Nanobody recognition of a Clostridia YkoF-like protein

The target is a thiamin/hydroxymethyl pyrimidine-binding YkoF putative domain-containing protein from Clostridia, and the sequence used may be a single domain of it. Its site poses a problem of mixed chemistry. A binder must accommodate a helix bearing several carboxylates, a neighboring strand with exposed backbone groups, and a tail of alternating charges. Each polar group it covers gives up water and needs a partner in return.

Target sequence: MPSCQFSLYPLGTGDLSPIIDKALEQLKDMGLQYEMGNMSTVFYGSSEEVFTALKRMYEAVSMHPVVMNFTVSNACPVAPKGKDKS

Starting binder, a 120-residue nanobody (VHH): QVQLVESGGGLVQAGGSLRLSCAASGSISEFDTMGWYRQAPGKQREVVATSSSSGRIYYADSVKGRFTISRDNDKNTVDLQMNNLKPEDTADYYCRALNYESYSYFTSYWGQGTQVTVSS

Here is the predicted structure of the unmutated complex.
């Protein structure tokens, strides 16, 4: 299962949390698993889901000058922290 | 405990319609996201459509314009109206409800699945 690590670097603003929250909202809307770390966020999905999510996150924050950096892999172990119950 | 029960799957001709229904029962009455996922043979499970508690709706590009998700928070249901069905829509369809408990944790509940087969 593909994984993606991404980081957002908003430029010219001192309050980064609202910008990060807009990006995470896209992952939540898509129902994707993600883990927010100190310097980056990792999320998981199909190839189509990963690249769709990246586009949506970029568009959601593109009213700000930003740099978005990401790495996509199909070879990394999945380490989800969420619980699926059924 | 939360239980999700799907219904509405079946066999349909290409171009036809089906409506999938999902009812959630149990101790939790509100979810951050409810939606429908599907898994075709030999493929990974993928998101089809979701509805957030704030009213935001997401559709996968492959179903946009053909499928409509609707959510009834009073009845704790989420339905998927599927129109203009194509053979590539053939899959097991799963209802999902989830809460994001923190930035790094979520709890997710899945239904048992309902099969949709679209013949050409």
């Amino acid at each position: 299962m593909p994984s993606c690590q991404f980081s957002l670097y908003p430029l010219g603003t001192g309050d980064l949390s609202p910008i990060i929250d807009k990006a995470l909202e896209q992952l939540k809307d898509m129902g994707l698993q993600y883990e927010m770390g100190n310097m980056s966020t990792v999320f998981y999905g199909s190839s189509e889901e990963v690249f769709t999510a990246l586009k949506r996150m970029y568009e959601a924050v593109s009213m700000h000058p930003v740099v978005m950096n990401f790495t996509v892999s199909n070879a990394c172990p999945v380490a989800p922290k969420g619980k699926d119950k059924s | 405990q939360v239980q999700l029960v799907e219904s509405g799957g079946g066999l349909v001709q290409a171009g036809g319609s089906l409506r999938l229904s999902c009812a959630a029962s149990g101790s939790i009455s509100e979810f951050d996201t409810m939606g429908w996922y599907r898994q075709a043979p030999g493929k990974q499970r993928e998101v089809v459509a979701t509805s957030s508690s704030s009213g935001r709706i997401y559709y996968a590009d492959s179903v946009k314009g053909r499928f409509t998700i609707s959510r009834d928070n009073d009845k704790n249901t989420v339905d998927l109206q599927m129109n203009n069905l194509k053979p590539e829509d053939t899959a097991d369809y799963y209802c999902r409800a989830l809460n994001y408990e923190s930035y790094s944790y979520f709890t997710s509940y899945w239904g048992q699945g309902t099969q949709v087969t679209v013949s050409s």

Residues are numbered sequentially along each chain, without an antibody numbering scheme. All structures and binding outcomes here come from prediction, and none has been measured.

In the starting model, the binder's CDR2 lies against the helix around target E25 and D29. CDR3 reaches from target D21 across the strand at Y34 and M36 to the tail at K83 to K85, while framework residues meet target M1, G31 and E49. Each mutant is compared with the parent sequence, meaning the best design up to that point.

(1) With S108→G in CDR3, the binder likely ranks above the parent sequence. The serine packs against target D84 and hydrogen bonds to it, while its backbone pairs with that of target K83 and K85. Glycine keeps only the backbone pairing. Elsewhere, binder Y105 gains contact with target G82, and binder R96 loses a hydrogen bond to the backbone of target G31. Glycine's wider range of backbone angles may let the loop fit the tail more comfortably. The mutation is carried forward.

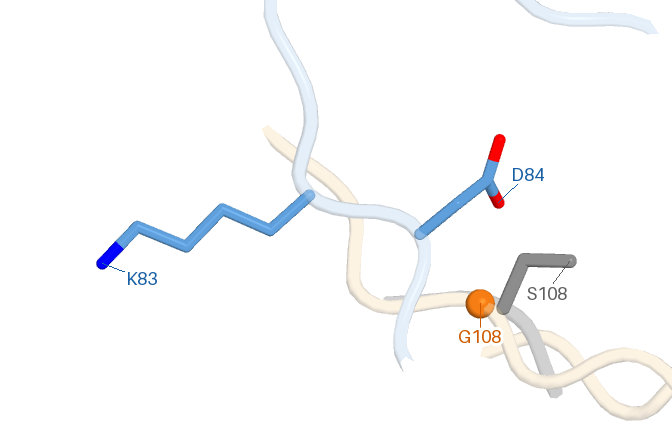
S108→G beside target K83 and D84, with the old side chain in gray, the new one in orange and target residues in blue. These views use one predicted model apiece and draw its polar contacts as dashes; some don't hold up in repeat predictions, and the text doesn't count them.

(2) Following T33→V in CDR1 and Y103→R in CDR3, the binder is predicted to bind more strongly. Valine cannot make threonine's hydrogen bond to the backbone of target K28 and only grazes that residue. At 103, a hydrogen bond to target D21 becomes a salt bridge, packing on target L24 and M36 persists, and a backbone hydrogen bond shifts from target M36 to Y34. Arginine suits an acid beside a nonpolar patch because it carries its charge on a long hydrocarbon stem. That is a plausible source of the gain, although neither mutation is tested alone. Both enter the parent sequence.

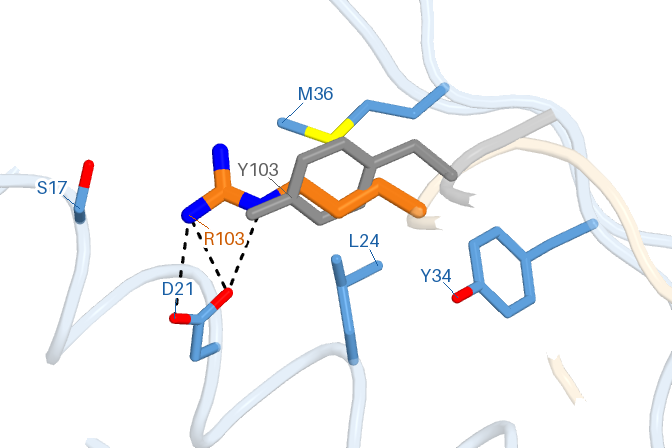
Y103→R with target S17, D21, L24, Y34 and M36.

(3) Together, R56→T in CDR2 and R103→Y and F106→Y in CDR3 severely compromise predicted affinity. In the parent sequence, binder R56 forms salt bridges with target E25 and D29, R103 pairs with target D21, and F106 rests on target Q33 and G82. The mutant has no reliable docked arrangement, so its contacts are unknown. Removing both arginines from the acidic helix seems more disruptive than adding a hydroxyl at 106, but the effects cannot be separated. The parent sequence stands.

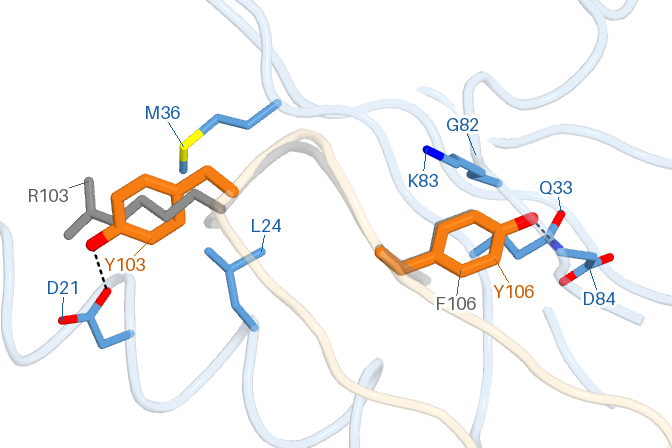
R103→Y and F106→Y with target D21, L24, Q33, M36, G82, K83 and D84.

(4) With R56→V alone, the binder likely ranks far below the parent sequence. Arginine packs along target E25 and D29 and pairs with both carboxylates, whereas valine is short, branched and uncharged. No dependable complex emerges. This single change shows that the modelled interface relies on binder R56, presumably for its charge and reach, and the arginine stays.

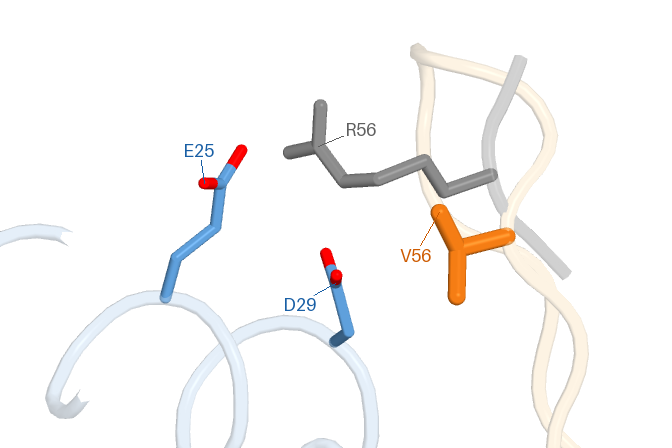
R56→V with target E25 and D29.

(5) Following Y58→V in CDR2 and R103→K and S104→N in CDR3, the binder is expected to bind more weakly. Tyrosine 58 rests on target M30, and its replacement touches target D29, M30 and R56. N104 improves on serine's glancing contacts, packing on target E35 and hydrogen bonding to the backbone of target M36. The binder's framework also gains contacts with target M30, S46 and E49. K103, however, loses the salt bridge to target D21 and the packing on L24, and merely brushes target Y34 and M36. Binder L98 also leaves target G31. In this setting, positive charge alone does not reproduce arginine's fit, which may explain the decline. None of the three is kept.

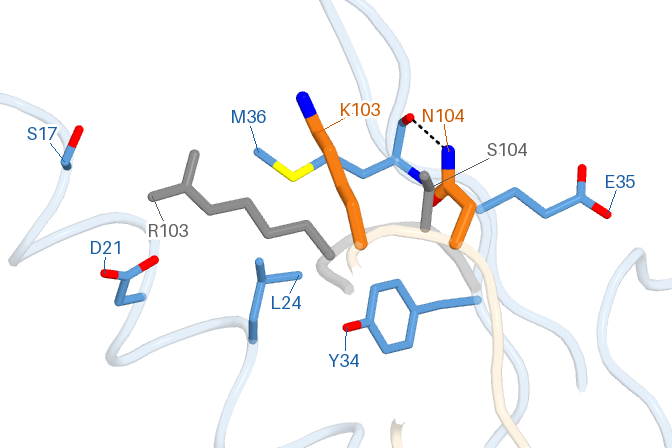
R103→K and S104→N with target S17, D21, L24, Y34, E35 and M36.

(6) The CDR2 mutations R56→H and Y58→V sharply reduce predicted affinity. They remove the arginine that spans target E25 and D29 and the ring that lies on target M30, and the binder finds no settled position. Histidine is shorter than arginine and mostly neutral at physiological pH. Since V58 still allows docking in mutant 5, the change at 56 is the likelier cause. The pair is discarded.

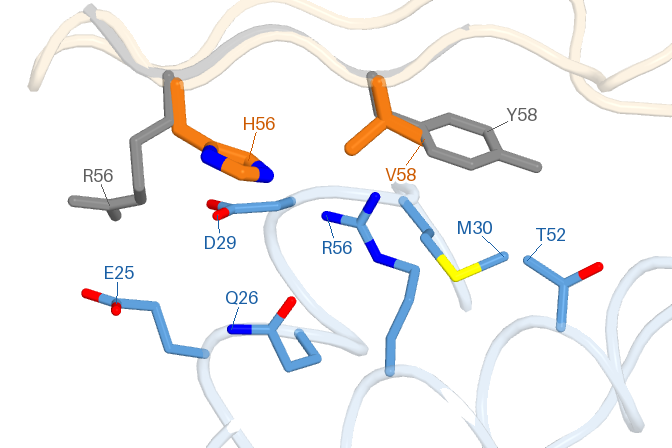
R56→H and Y58→V laid onto the parent pose, with target E25, Q26, D29, M30, T52 and R56.

(7) With Y58→N in CDR2 and S104→D and Y109→G in CDR3, the binder likely ranks far below the parent sequence. The two tyrosines pack on target M30 and K85, respectively, and the serine lightly touches target Y34 and M36. The mutant cannot be placed with confidence. Losing two rings may cost too much packing, and an aspartate near target E35 could add repulsion, but no single cause can be assigned. The parent sequence is unchanged.

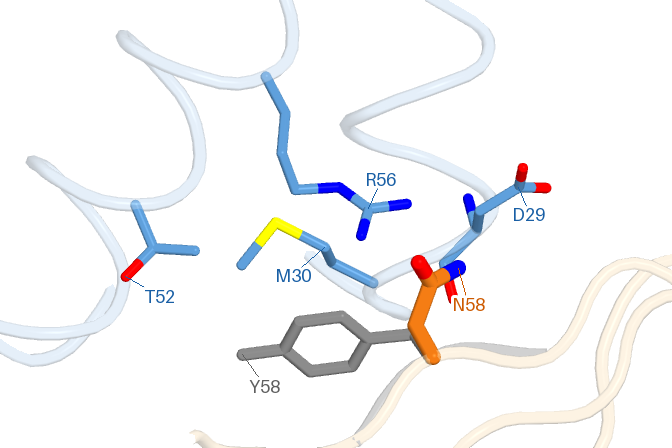
Y58→N laid onto the parent pose, with target D29, M30, T52 and R56.

(8) Following T107→D in CDR3, the binder is predicted to bind about as strongly as before. Threonine has only marginal contact with target K83. Aspartate forms a salt bridge with target K85, while binder F106 loses its packing on target G82. An ion pair on an exposed tail competes with water and may restrict a mobile lysine, so its net value can be small. The mutation is not adopted here.

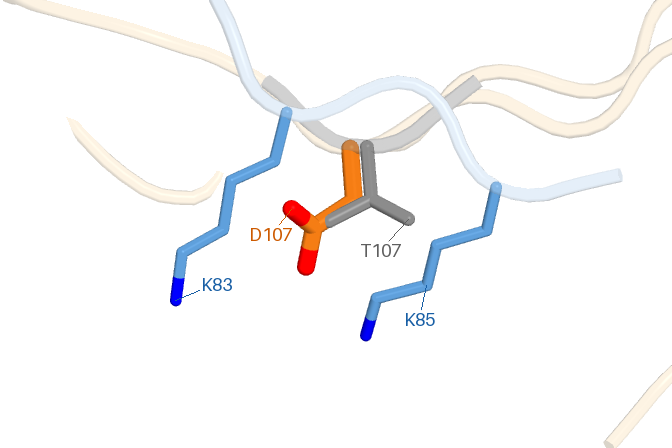
T107→D with target K83 and K85.

(9) The combination of T50→Y and R56→Y in CDR2 with Y100→E in CDR3 greatly compromises predicted affinity. In the parent sequence, T50 hydrogen bonds to the backbone of target D29, while Y100 packs on target K28 and Y34 and hydrogen bonds to the backbone of target L32. No credible pose remains. The lost salt bridges at binder position 56 could suffice as an explanation, so the mutant says little about the other two sites. It is set aside.

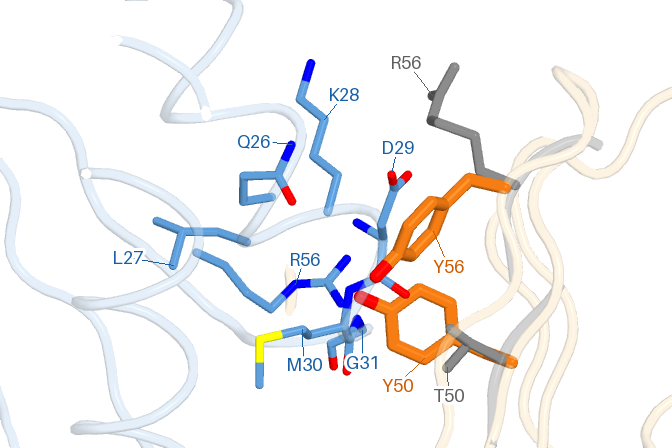
T50→Y and R56→Y laid onto the parent pose, with target Q26, L27, K28, D29, M30, G31 and R56.

(10) With R56→T in CDR2 and Y105→T in CDR3, the binder likely ranks far below the parent sequence. T56 packs against target D29 and hydrogen bonds to it, but no longer reaches target E25. Position 105 goes from slight contact with target K83 to no stable contact. Binder S52, Y58 and D61 gain packing on target D29, T52 and E48, respectively. These additions and one neutral hydrogen bond apparently cannot replace two salt bridges. Neither mutation is retained.

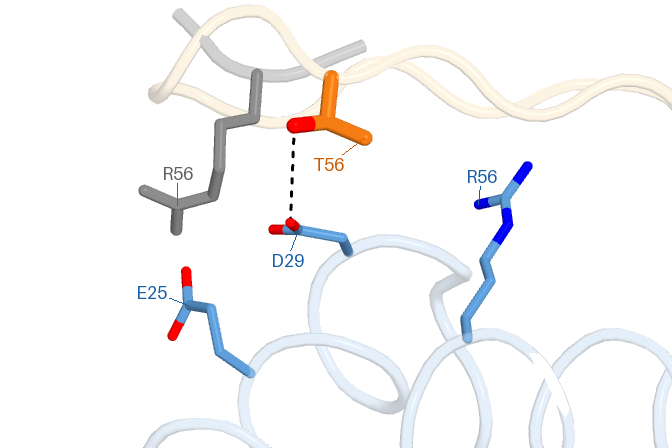
R56→T with target E25, D29 and R56.

(11) Following Y58→N in CDR2 and Y105→N and F106→I in CDR3, the binder is expected to bind much more weakly. Three rings disappear: Y58 from target M30, Y105 from the fringe of target K83, and F106 from target Q33 and G82. The resulting pose is too uncertain to interpret. Y58→N is shared with mutant 7, which casts suspicion on it without isolating it. The parent sequence is kept.

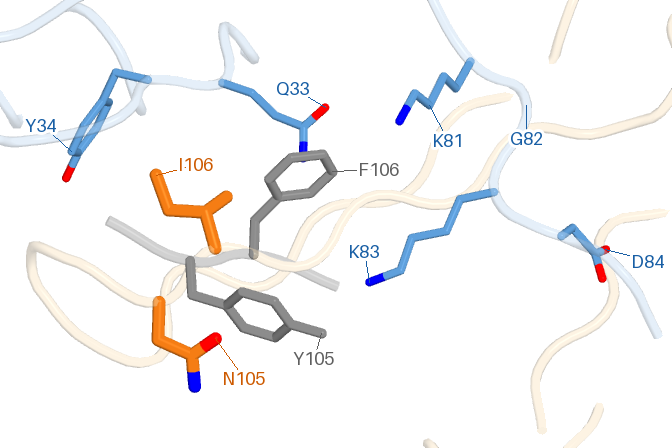
F106→I and Y105→N with target Q33, Y34, K81, G82, K83 and D84.

(12) Introducing T50→F and Y58→W in CDR2 with S104→D in CDR3 heavily compromises predicted affinity. Phenylalanine lacks the hydroxyl that T50 offers to the backbone of target D29, and tryptophan enlarges the ring at target M30. Aspartate puts a charge where serine skims target Y34 and M36. With no trustworthy complex to inspect, crowding at the end of the helix and a poorly placed carboxylate both remain conjectures. All three are dropped.

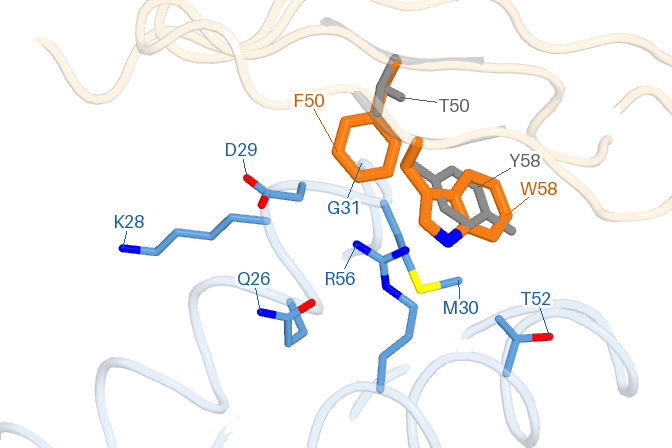
Y58→W and T50→F laid onto the parent pose, with target Q26, K28, D29, M30, G31, T52 and R56.

(13) With T50→I in CDR2 and R96→V and Y100→N in CDR3, the binder likely ranks far below the parent sequence. The nonpolar replacements can make neither T50's hydrogen bond to the backbone of target D29 nor the salt bridge that R96 now forms with target D84. Asparagine lacks the broad face that Y100 presents to target K28 and Y34. The mutant does not dock convincingly, even though both helix-facing arginines remain. At least one of these three positions therefore appears to matter, and all keep their parent residues.

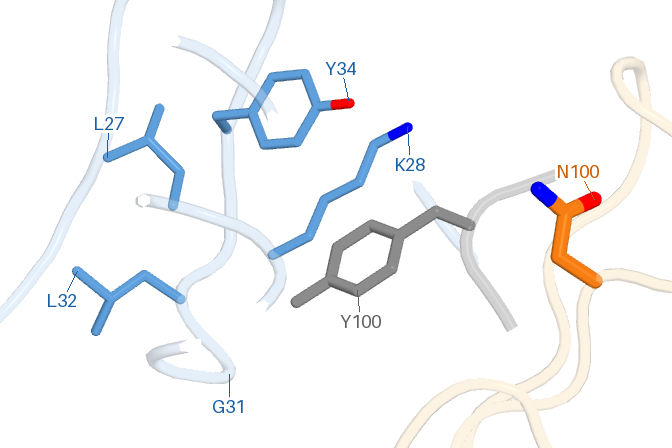
Y100→N laid onto the parent pose, with target L27, K28, G31, L32 and Y34.

(14) Following S52→T in CDR2 and Y105→T and F106→Q in CDR3, the binder is predicted to bind more strongly. Threonine's extra methyl group accompanies firmer packing on target D29, while T105 has no persistent contact. F106 lies on target Q33 and G82 and pairs with the backbone of K83, whereas Q106 packs on target Y34 and hydrogen bonds to its backbone. Binder R96 and L98 also gain a hydrogen bond and packing, respectively, with target Q33. An amide is a natural partner for exposed strand backbone, although the credit belongs to the set. All three are carried forward, and the tolerance of T105 points to R56→T as the main liability in mutant 10.

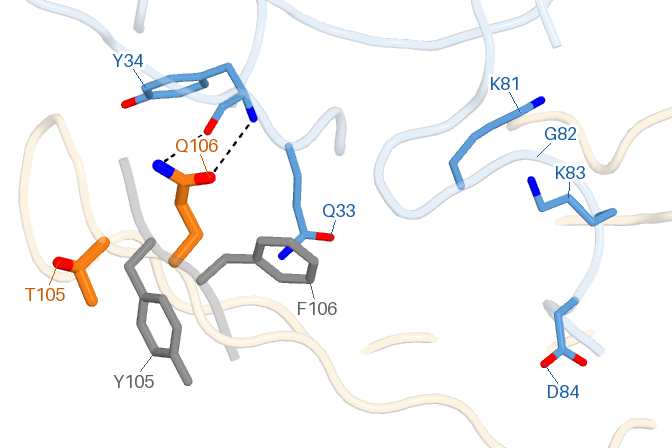
F106→Q and Y105→T with target Q33, Y34, K81, G82, K83 and D84.

(15) The E30→R mutation in CDR1 leaves predicted affinity essentially intact. Neither side chain makes lasting contact with the target. Elsewhere, binder Y100, Q106 and W110 gain contacts with target L32, Q33 and K85, respectively, while binder R103 loses those with target S17. Added positive charge seems to offer little when it has no partner within reach. The parent sequence keeps E30.

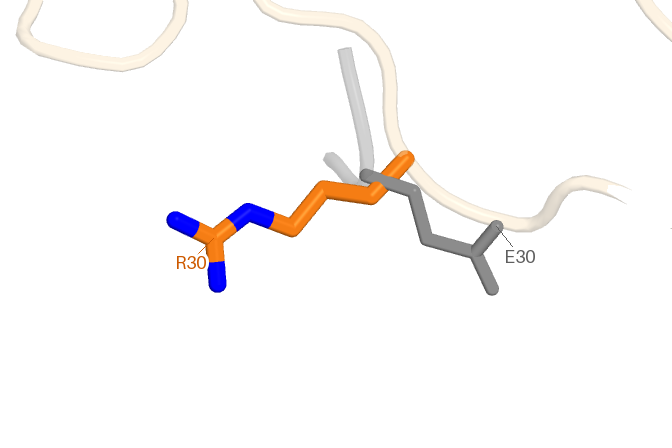
E30→R, with no target residue close enough to be drawn.

(16) With R56→N in CDR2 and L98→H in CDR3, the binder likely ranks far below the parent sequence. Like threonine before it, N56 packs on and hydrogen bonds to target D29 but loses E25 and both salt bridges. Leucine 98 packs on target G31 and Q33; histidine keeps the Q33 contact and hydrogen bonds to the G31 backbone. Binder R103 also loses touch with target S17 and L24. The decline fits every other replacement at binder position 56, although a cost from H98 cannot be excluded. Neither is adopted.

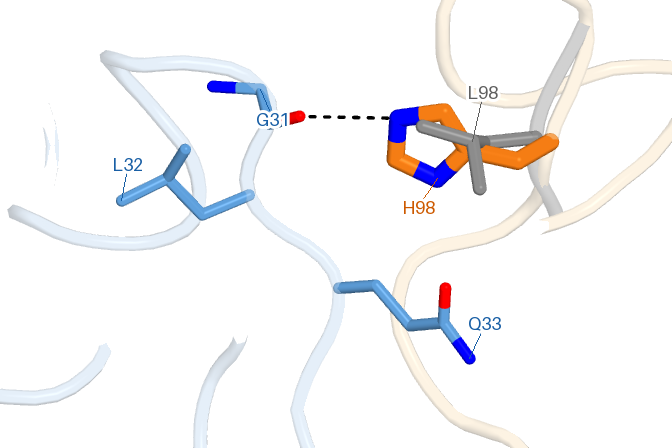
L98→H with target G31, L32 and Q33, the parent binder being laid onto the new pose.

(17) Following F31→Y in CDR1 and L98→I and T107→D in CDR3, the binder is expected to bind more strongly. Neither ring at 31 makes steady contact. I98 keeps the packing on target G31 but gives up Q33. Position 107 trades a faint contact with target Q33 for one with K83, without the salt bridge of mutant 8. Binder R96 and R103 lose hydrogen bonds to target Q33 and S17, respectively. The contacts do not explain this gain. All three mutations join the parent sequence.

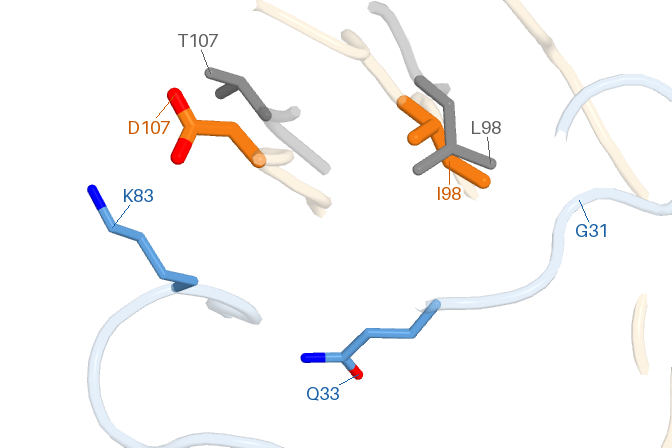
L98→I and T107→D with target G31, Q33 and K83.

(18) The Y58→R mutation in CDR2 drastically compromises predicted affinity. In this parent sequence, the tyrosine packs on target M30 and R56, and the mutant yields no well-defined complex. Arginine removes the ring and would bring a positive charge close to the target's own arginine. The poorer results of mutants carrying valine, asparagine or tryptophan here, though confounded by other changes, also suggest that tyrosine's size and shape fit this spot. Y58 is retained.

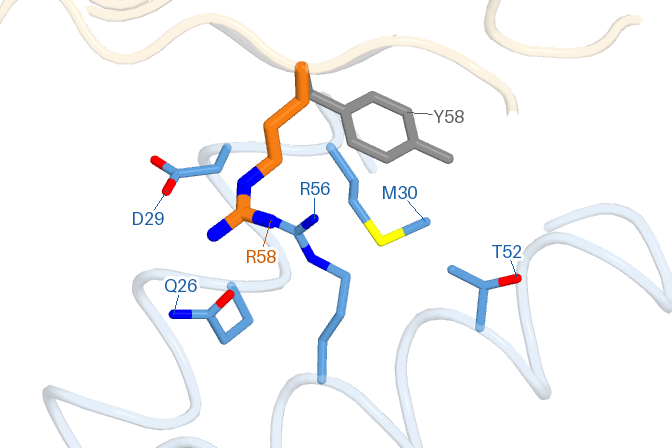
Y58→R laid onto the parent pose, with target Q26, D29, M30, T52 and R56.

The best design overall is mutant 17, which carries F31→Y, T33→V, S52→T, L98→I, Y103→R, Y105→T, F106→Q, T107→D and S108→G. It is predicted to bind far better than the starting nanobody, and its modelled interface is of moderate confidence.

Final sequence: QVQLVESGGGLVQAGGSLRLSCAASGSISEYDVMGWYRQAPGKQREVVATSTSSGRIYYADSVKGRFTISRDNDKNTVDLQMNNLKPEDTADYYCRAINYESRSTQDGYWGQGTQVTVSS

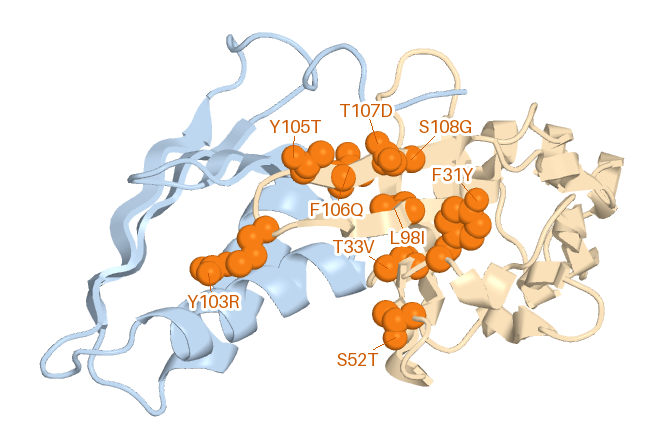
The whole final complex, with the target in pale blue, the binder in pale orange and side chains that differ from the start as orange spheres.

The predictions favor a binder that meets the target's acidic helix with well-placed arginines. The clearest case is binder R56, spanning target E25 and D29. Binder R103 pairs with target D21 while packing on L24 and M36, a role that lysine does not fill in the one mutant containing it. Between and around these anchors, the models favor tyrosine at binder 58 against target M30 and R56, and glycine at binder 108 for backbone pairing with the tail.

Support is less direct for the other contacts, because those positions change only in combination or not at all. The favored design has small hydroxyl-bearing residues at binder 50 and 52 beside target D29, an aliphatic residue at 98 over target G31, and a tyrosine at 100 against target K28 and Y34. Binder R96, Y109 and W110 hold the tail at target D84 to S86. Glutamine at 106 belongs to a favorable set, although its strand contact is not prominent in the final model.

The predictions argue against neutral replacements at binder 56, a positive charge at 58 and, more tentatively, bulky residues at 50. They show little return from charge added only at the periphery, as at 30 or 107. Binder E46 and D61 remain close to the like charges of target E49 and E48, and the value of relieving those pairings is untested.